Designing an antibody against an archaeal Roadblock/LC7 protein

The target is a Roadblock/LC7 domain-containing protein from Archaea, possibly a single domain of it. Its binding site spans helices, strands and loops, with hydrophobic patches set among charged residues.

Target sequence: MAPSALHWIEKDYSPRRWFAFMIEGVLRGLTDLEGVRVVLLVEQDGFVVHAQPAPLGIDSSVIESWNNLAKKAPSDALSTVVMEGGYLVLKPIQQRVLMTVCERSCNLGNVRRALQNLEWPS

Starting antibody Fv: VH: QVQLVQSGAEVKKPGSSVKVSCKASGYSIRYGYIHWVRQAPGQGLEWIGYIIAYSGYEEYNQNFKDKATITADESTNTAYMELSSLRSEDTAFYFCARTDVSSEYWGQGTTVTVSS VL: DIQLTQSPSSLSASVGDRVTMSCKSSQSLGSSFMGFISLAWYQQKPGKAPKLLIYWASKLQSGVPSRFSGSGSGTDFTLTISSLQPEDIATYYCHQYRYGTTFGGGTKLEIK

Predicted starting complex, target first:
């Protein structure tokens, strides 16, 4: 776990800022996994709430397409979409979707395990 | 249509502070990222930091952690950047920019001049 | 901290020429998988805000002429203008957004 984030936050944050800092830390942890390139937290209506790296120019039609796939998937399980050159792993979290974009060379098993065991800040 | 309108030019003395505003229309600043970028006369672009207004999360270029403070006010749909302890080398154009997954919009720029 | 080195610092070319400029990153910005390479190219004319040309290293921003293209992966990136036009006089910046945000020093493009 990341006790340094808790240490940092105790000094100068509101509750909303605290949760945001923890969420960004989770996303950074996921992008540290081999082959993970982009992690997005997306609202039901398609808005990206958090992203790593910070979003620049991802096509909104692509995000909407992925969100539509997530809506058709089981609400209590990971869904893995095989794509040209890699994978998209969709994890429902509360009323949002965590979208993880992975290279083909990733260890997909490790990525799915990390997502299955993910401790989401509350 | 998204539009970002920045506050007007500022002339300041060394040691003072300045707060530049960036008002959005056609879009809620609640989501997306508002970045601040500066450009000294005749120089390149220098990223200052960004804010996610929904969450209050801020991130800064290391060179600006003790210089800049970025804030946002959802009720007025306006982002702000405050520069403290102004020095002559802070003389620059300052831009705000909104980015999200599909689009990027820039403010018109604000000139801040620091002179004794 | 990722450093971006642009070369050349200035460039002079004639209308119709193919123009190429380079951006080198001190760290890898990713492979070409799905085009998620965290590098962008901006055009800036004096007194104006920067204009996004290319994102994800090679994706053309909407409304940008097709004579602009980006290529590269890992640490080495190139912006190409296939047939230079008079309105392309500007300074061009690369920009990485994998870890924090960094701009290159710019390449100033002039017409002979």
């Amino acid at each position: 776990m990341a006790p340094s984030a808790l240490h940092w936050i105790e000094k100068d944050y509101s509750p909303r800022r605290w949760f945001a800092f923890m969420i960004e830390g989770v996303l950074r942890g996921l992008t540290d996994l081999e082959g993970v390139r982009v992690v997005l937290l997306v609202e039901q209506d398609g808005f990206v709430v958090h992203a790593q790296p910070a979003p620049l120019g991802i096509d909104s039609s692509v995000i909407e397409s992925w969100n539509n796939l997530a809506k058709k998937a089981p609400s209590d399980a990971l869904s893995t979409v095989v794509m040209e050159g890699g994978y998209l792993v969709l994890k429902p979290i509360q009323q949002r979707v965590l979208m993880t974009v992975c290279e083909r060379s990733c260890n997909l098993g490790n990525v799915r395990r990390a997502l299955q065991n993910l401790e989401w800040p509350s | 249509q998204v539009q970002l309108v920045q506050s007007g030019a500022e002339v300041k003395k060394p040691g003072s502070s300045v707060k530049v505003s960036c008002k959005a229309s056609g879009y809620s600043i609640r989501y997306g990222y508002i970045h601040w970028v500066r450009q000294a006369p005749g120089q390149g672009l220098e990223w200052i930091g960004y804010i996610i207004a929904y969450s209050g999360y801020e991130e800064y270029n290391q060179n600006f952690k003790d210089k800049a403070t970025i804030t946002a006010d959802e009720s007025t749909n306006t982002a702000y950047m405050e520069l403290s302890s102004l020095r002559s080398e802070d003389t620059a154009f300052y831009f705000c920019a909104r980015t999200d997954v599909s689009s990027e919009y820039w403010g018109q720029g604000t000139t801040v001049t620091v002179s004794s | 901290d990722i450093q971006l080195t642009q070369s050349p610092s200035s460039l002079s070319a004639s209308v119709g020429d193919r123009v190429t400029m380079s951006c080198k990153s001190s760290q890898s910005l990713g492979s070409s998988f799905m085009g998620f390479i965290s590098l962008a190219w901006y055009q800036q004319k004096p007194g104006k805000a920067p204009k996004l040309l290319i994102y994800w290293a090679s994706k053309l921003q909407s409304g940008v002429p097709s004579r602009f293209s980006g290529s590269g992966s890992g640490t080495d990136f190139t912006l190409t203008i296939s047939s230079l036009q008079p309105e392309d006089i500007a300074t061009y910046y690369c920009h990485q957004y994998r870890y924090g945000t960094t701009f290159g020093g710019g390449t100033k493009l002039e017409i002979k």

HC and LC mark the binder's heavy and light chains, each numbered sequentially, and CDRs are their binding loops. Every structure here is computed, and every binding outcome is inferred from those models rather than measured. Each variant is built on the best design so far, the incumbent, and compared with it.

1. Problem: What follows from changing LC glycine 30 to glutamine in CDR-L1? Solution: Predicted binding is reduced. The glycine only grazes target Arg37, and the variant has no reliable pose. This loop position may need glycine's small size or flexibility.

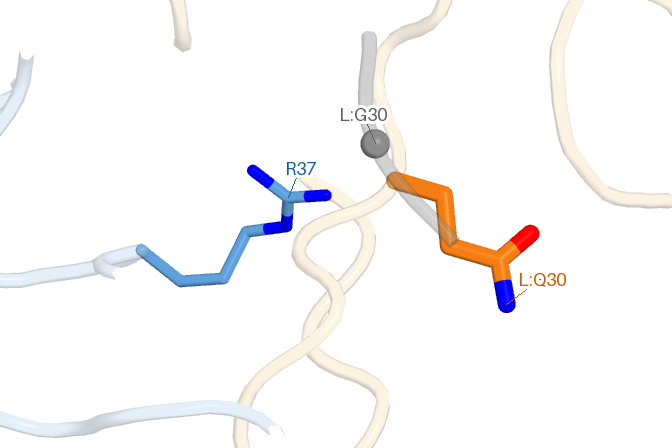
LC glycine 30 (gray) to glutamine (orange), overlaid on the earlier pose, with target Arg37 in blue. Dashes in these pictures mark polar contacts in a single prediction; the description keeps to bonds found in a majority of the models.

2. Problem: How does LC phenylalanine 33 to tyrosine, in the same loop, fare? Solution: It underperforms in silico. The phenylalanine lies against target Gly85, Gly86 and Cys102. An added hydroxyl may be hard to accommodate there, though the variant's placement is too uncertain to tell.

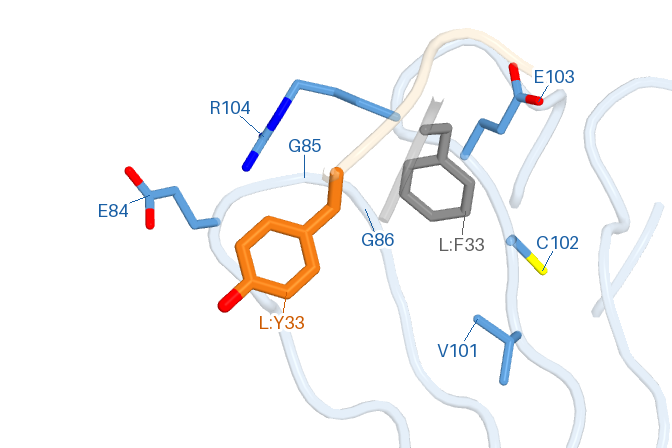
LC phenylalanine 33 to tyrosine, near target Gly85, Gly86 and Cys102.

3. Problem: What about HC tyrosine 57 to aspartate in CDR-H2? Solution: This variant is expected to be a weaker binder. The tyrosine rests on target Phe21 and Glu24 and hydrogen-bonds to Arg28. No dependable pose emerges, but aspartate plausibly leaves this helix uncovered and repels Glu24.

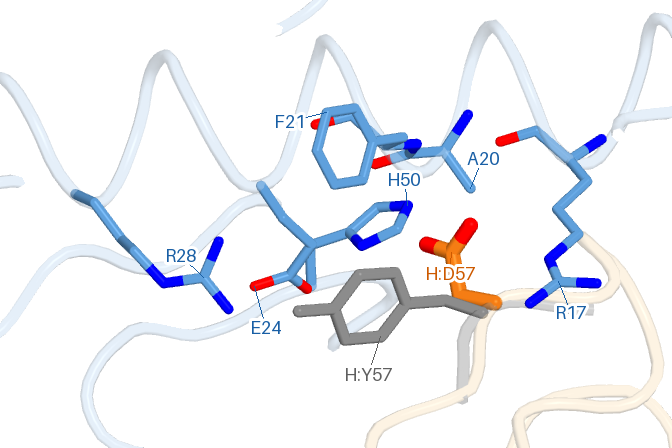
HC tyrosine 57 to aspartate, overlaid on the earlier pose beside target Phe21, Glu24 and Arg28.

4. Problem: What comes of combining HC tyrosine 33 to phenylalanine in CDR-H1, HC tyrosine 57 to serine and LC phenylalanine 33 to leucine? Solution: Predicted binding is reduced. HC Tyr33 hydrogen-bonds to the backbone of target Ala51, and phenylalanine lacks its hydroxyl. The other swaps remove rings that touch the target. The variant cannot be placed confidently, and no single swap can be blamed.

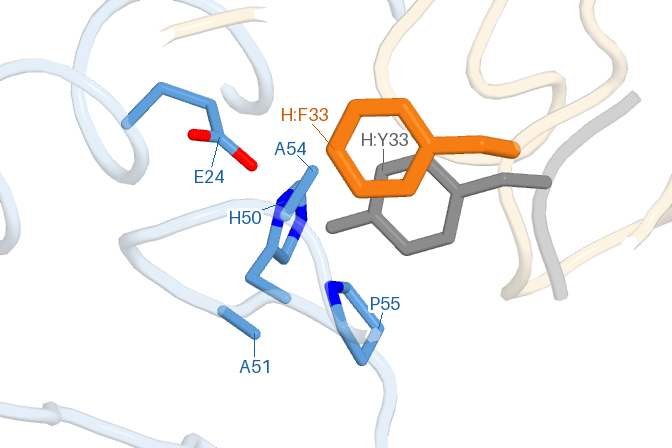
HC tyrosine 33 to phenylalanine, overlaid on the earlier pose near target Ala51, Ala54 and Pro55.

5. Problem: How do HC aspartate 100 to tryptophan, in CDR-H3, and LC glycine 30 to asparagine fare together? Solution: The pair underperforms in silico. The aspartate skims target Pro55, Leu56 and Gly57, and the glycine skims Arg37. Extra bulk may disturb either binder loop, but there is no trustworthy pose to check.

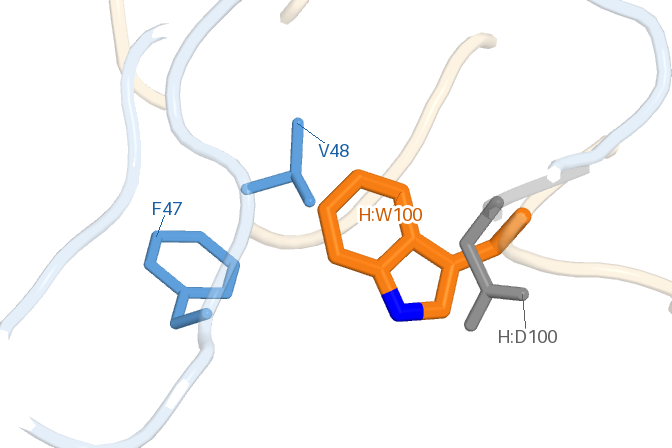
HC aspartate 100 to tryptophan, with target Phe47 and Val48.

6. Problem: What does HC alanine 53 to proline do in CDR-H2? Solution: Predicted binding is improved, and the variant becomes the incumbent. Passing contact with target Arg16 turns into a backbone hydrogen bond. HC Tyr54 and Ser55 gain hydrogen bonds to target Glu43 and His50 respectively, while LC Tyr55 loses one to target Gly57. Proline restricts the backbone and may hold the loop in a suitable shape.

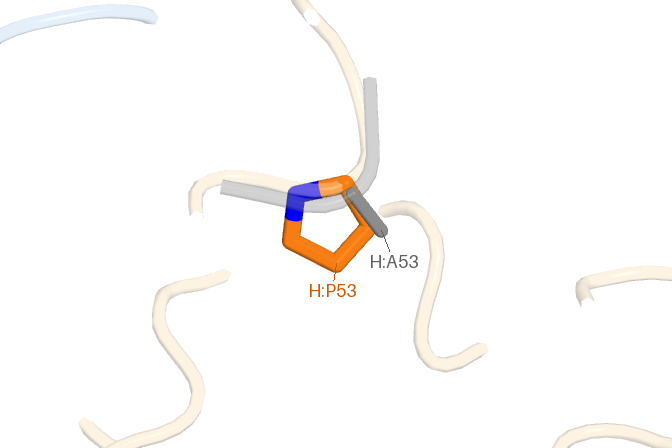
HC alanine 53 to proline, with no target residue close enough to draw.

7. Problem: What happens with HC tyrosine 54 to arginine in CDR-H2 plus LC methionine 34 to leucine in CDR-L1? Solution: A weaker binder is expected. The tyrosine bonds to target Glu43 and covers Phe47 and Val49, while the methionine meets target Met83 and Gly85. Either patch could suffer, and the uncertain pose cannot say which.

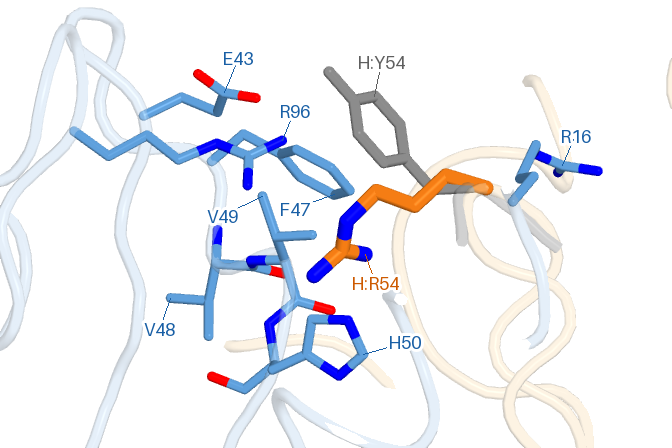
HC tyrosine 54 to arginine, overlaid on the earlier pose by target Glu43, Phe47 and Val49.

8. Problem: And HC serine 55 to leucine, in CDR-H2, with LC glycine 30 to arginine? Solution: Predicted binding is sharply reduced. Leucine cannot keep the serine's hydrogen bond to target His50, and arginine would bring positive charge toward target Arg37. Both explanations are tentative, since the variant finds no convincing pose.

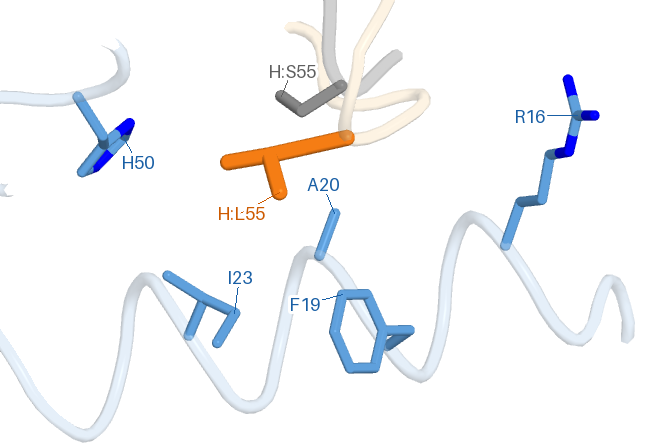
HC serine 55 to leucine, near target Ala20, Ile23 and His50.

9. Problem: What happens with LC serine 31 to tyrosine plus LC methionine 34 to tryptophan, both in CDR-L1? Solution: The variant outperforms the incumbent in silico and replaces it. LC Tyr31 makes a backbone hydrogen bond to target Arg37, which the serine only brushes. The tryptophan keeps methionine's contacts with target Met83 and Gly85, spreads onto Gly86, Val101 and Glu103, and hydrogen-bonds to the target backbone. LC Ser32 and Phe33 also gain bonds to target Glu103. The whole loop seems better seated, though neither swap can be credited alone.

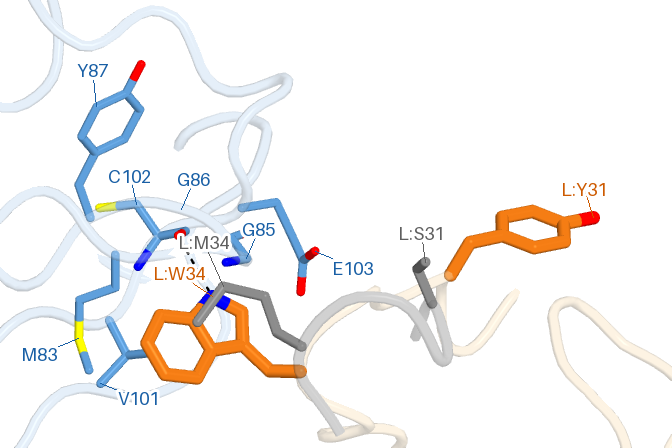
LC methionine 34 to tryptophan and serine 31 to tyrosine, with target Met83, Gly85, Val101 and Glu103.

10. Problem: How does HC tyrosine 54 to arginine fare alone? Solution: Predicted binding is reduced. The hydrogen bond to target Glu43 becomes a salt bridge, but packing against Val49 disappears, as does the bond from HC Pro53 to target Arg16. The charge pair apparently does not repay those losses.

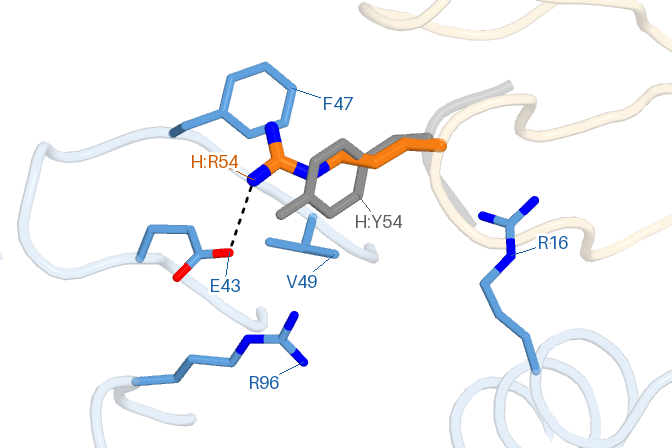
HC tyrosine 54 to arginine, among target Arg16, Glu43, Phe47 and Val49.

11. Problem: What does LC phenylalanine 36 to methionine do in CDR-L1? Solution: The variant is expected to be a far weaker binder. The ring sits on target strand residues Arg37, Val38 and Val101, and without it no reliable pose appears. Methionine is also hydrophobic, so the ring's flat, rigid shape probably matters.

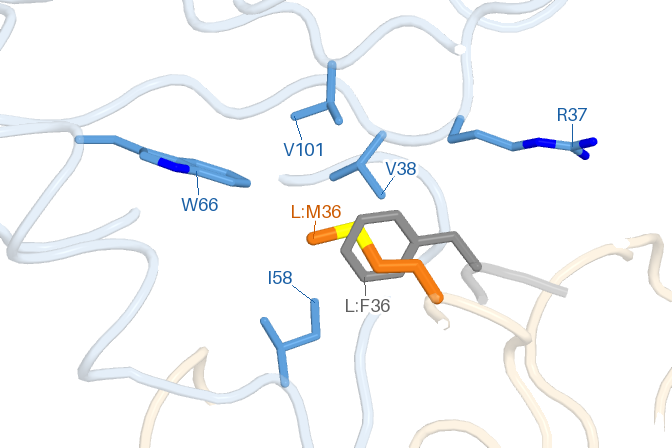
LC phenylalanine 36 to methionine, by target Arg37, Val38 and Val101.

12. Problem: What about LC serine 38 to tryptophan, further along that loop? Solution: It underperforms in silico. The serine hardly reaches target Pro53, whereas tryptophan presses on both Pro53 and Val38. However, LC Trp56 loses its own contact with that proline, and LC Tyr31 and Phe33 lose backbone hydrogen bonds. The large ring seems to displace its neighbors.

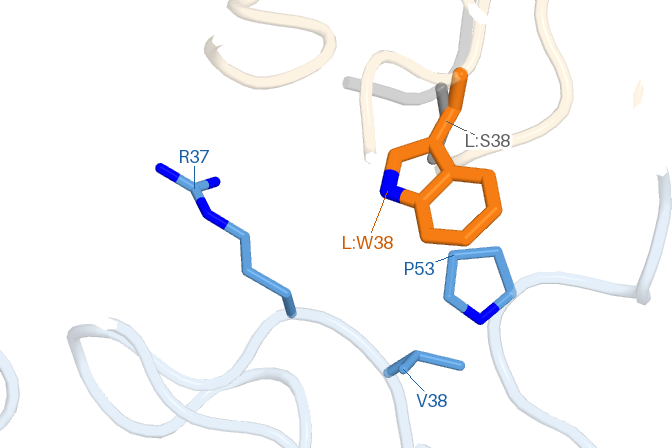
LC serine 38 to tryptophan, with target Arg37, Val38 and Pro53.

13. Problem: How does HC tyrosine 31 to arginine, in CDR-H1, fare? Solution: Predicted binding is improved, and the swap is kept. Both side chains lean on target Phe47, so the contacts do not explain the gain. Attraction to nearby target Asp45 is one possibility.

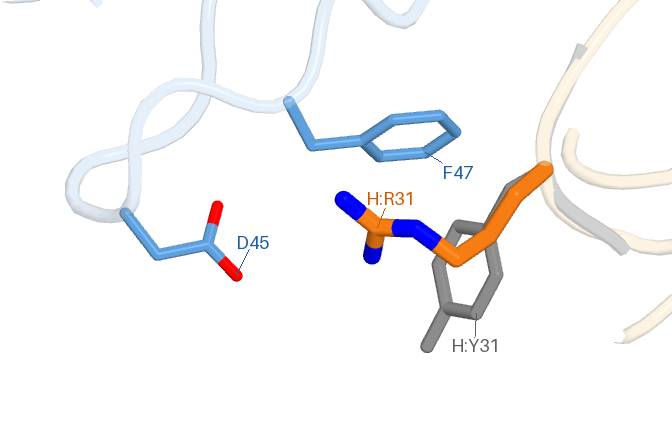
HC tyrosine 31 to arginine, beside target Asp45 and Phe47.

14. Problem: With HC Arg31 in place, what does HC tyrosine 54 to arginine do? Solution: A weaker binder is expected. Arginine forms a salt bridge with target Glu43 and retains the tyrosine's contacts with Phe47 and Val49, but HC Ile52 leaves target His50. The cost may again lie in how the surrounding loop sits.

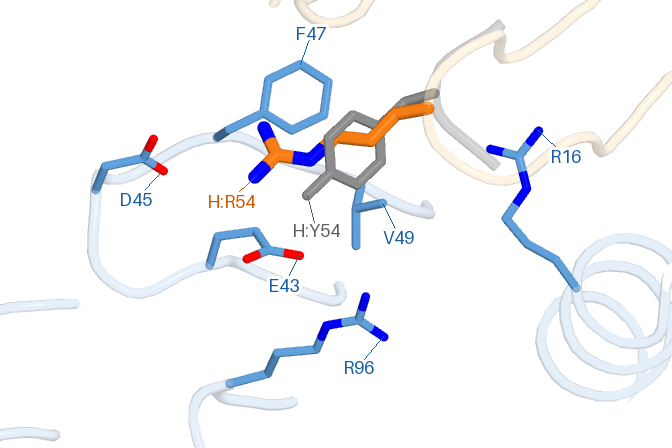
HC tyrosine 54 to arginine, near target Glu43, Asp45, Phe47 and Val49.

15. Problem: What follows from LC serine 38 to glutamine? Solution: Predicted binding is essentially unchanged, so the incumbent stays. The longer side chain hydrogen-bonds to target Arg37, and some contacts appear elsewhere. Meanwhile HC Ser55 loses target His50 and HC Val101 loses target Val48, so gains and losses may cancel.

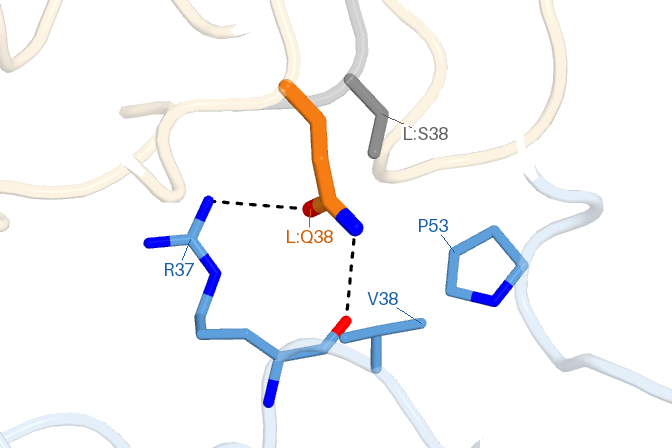
LC serine 38 to glutamine, with target Arg37, Val38 and Pro53.

16. Problem: What comes of combining HC glycine 32 to alanine in CDR-H1, HC tyrosine 54 to arginine and LC phenylalanine 33 to aspartate? Solution: The variant far outperforms the incumbent in silico, and all three swaps are kept. HC Arg54 now pairs with both target Glu43 and Asp45 while covering Phe47 and Val49. The alanine, like the glycine, only brushes target Phe47, but neighboring HC Tyr33 gains contact with that ring and a bond to the backbone of target Val48. LC Asp33 gives up packing on target Glu84 and Gly85 and keeps the backbone bond to Glu103 despite their like charges. Since the arginine alone underperforms, one or both companion swaps apparently make the difference.

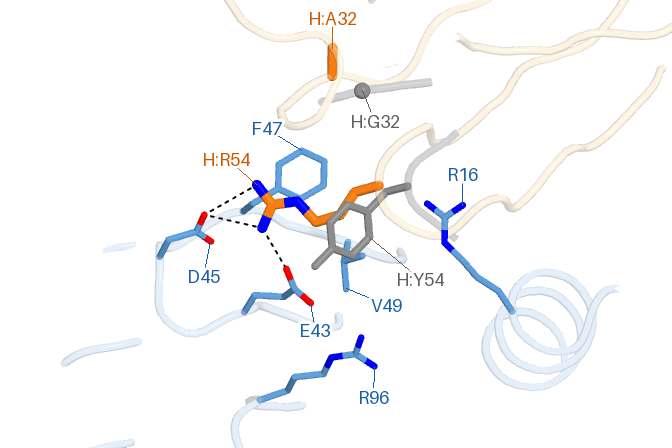
HC tyrosine 54 to arginine and glycine 32 to alanine, with target Glu43, Asp45, Phe47 and Val49.

17. Problem: How do HC valine 101 to glutamate, in CDR-H3, and LC tyrosine 31 to asparagine fare together? Solution: Predicted binding is greatly reduced. Valine's hydrophobic contact with target Ile58 gives way to a backbone hydrogen bond and contact with Ser60. The asparagine loses the tyrosine's backbone bond to target Arg37. Either loss could be responsible.

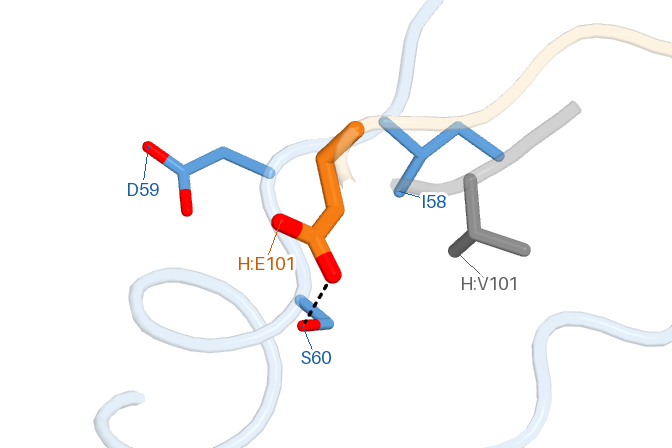
HC valine 101 to glutamate, with the earlier binder overlaid on the new pose near target Ile58, Asp59 and Ser60.

The best design is variant 16, which is expected to be a far stronger binder than the start and has a confidently modelled interface. It carries HC Arg31, Ala32, Pro53 and Arg54, with LC Tyr31, Asp33 and Trp34.

Final sequence: VH: QVQLVQSGAEVKKPGSSVKVSCKASGYSIRRAYIHWVRQAPGQGLEWIGYIIPRSGYEEYNQNFKDKATITADESTNTAYMELSSLRSEDTAFYFCARTDVSSEYWGQGTTVTVSS VL: DIQLTQSPSSLSASVGDRVTMSCKSSQSLGYSDWGFISLAWYQQKPGKAPKLLIYWASKLQSGVPSRFSGSGSGTDFTLTISSLQPEDIATYYCHQYRYGTTFGGGTKLEIK

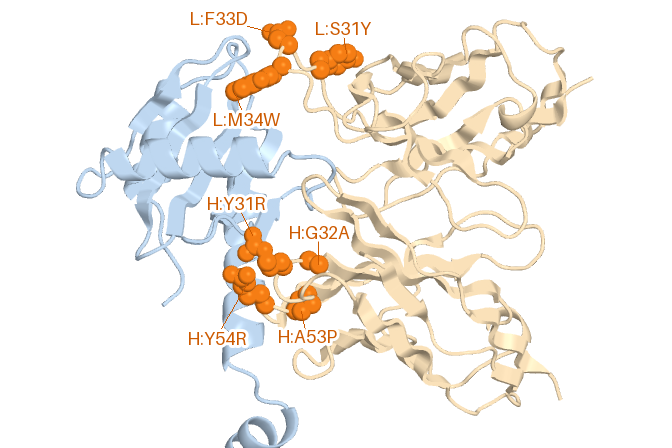
The final complex, with the target pale blue, the binder pale orange and side chains that differ from the start as orange spheres.

On the heavy chain, the predictions favor arginines at HC 31 and 54, which lie against target Phe47 and reach the acidic patch of Glu43 and Asp45. HC Arg54 is favored only in the combination with HC Ala32 and LC Asp33. Proline suits HC 53, and tyrosine at HC 57 covers the target helix. The case for keeping the hydroxyls of HC Tyr33 and Ser55 and the hydrophobic HC Val101 is less direct, resting on contacts and combined swaps.

On the light chain, the predictions favor aromatic rings over the surface formed by target Val38, Met83 and Val101: phenylalanine at LC 36, and tryptophan at LC 34 accompanied by LC Tyr31. They discourage enlarging LC Gly30, placing tyrosine at LC 33 or tryptophan at LC 38, and removing the rings at HC 57 and LC 36. Judge each new salt bridge or packing contact together with what its neighbors lose.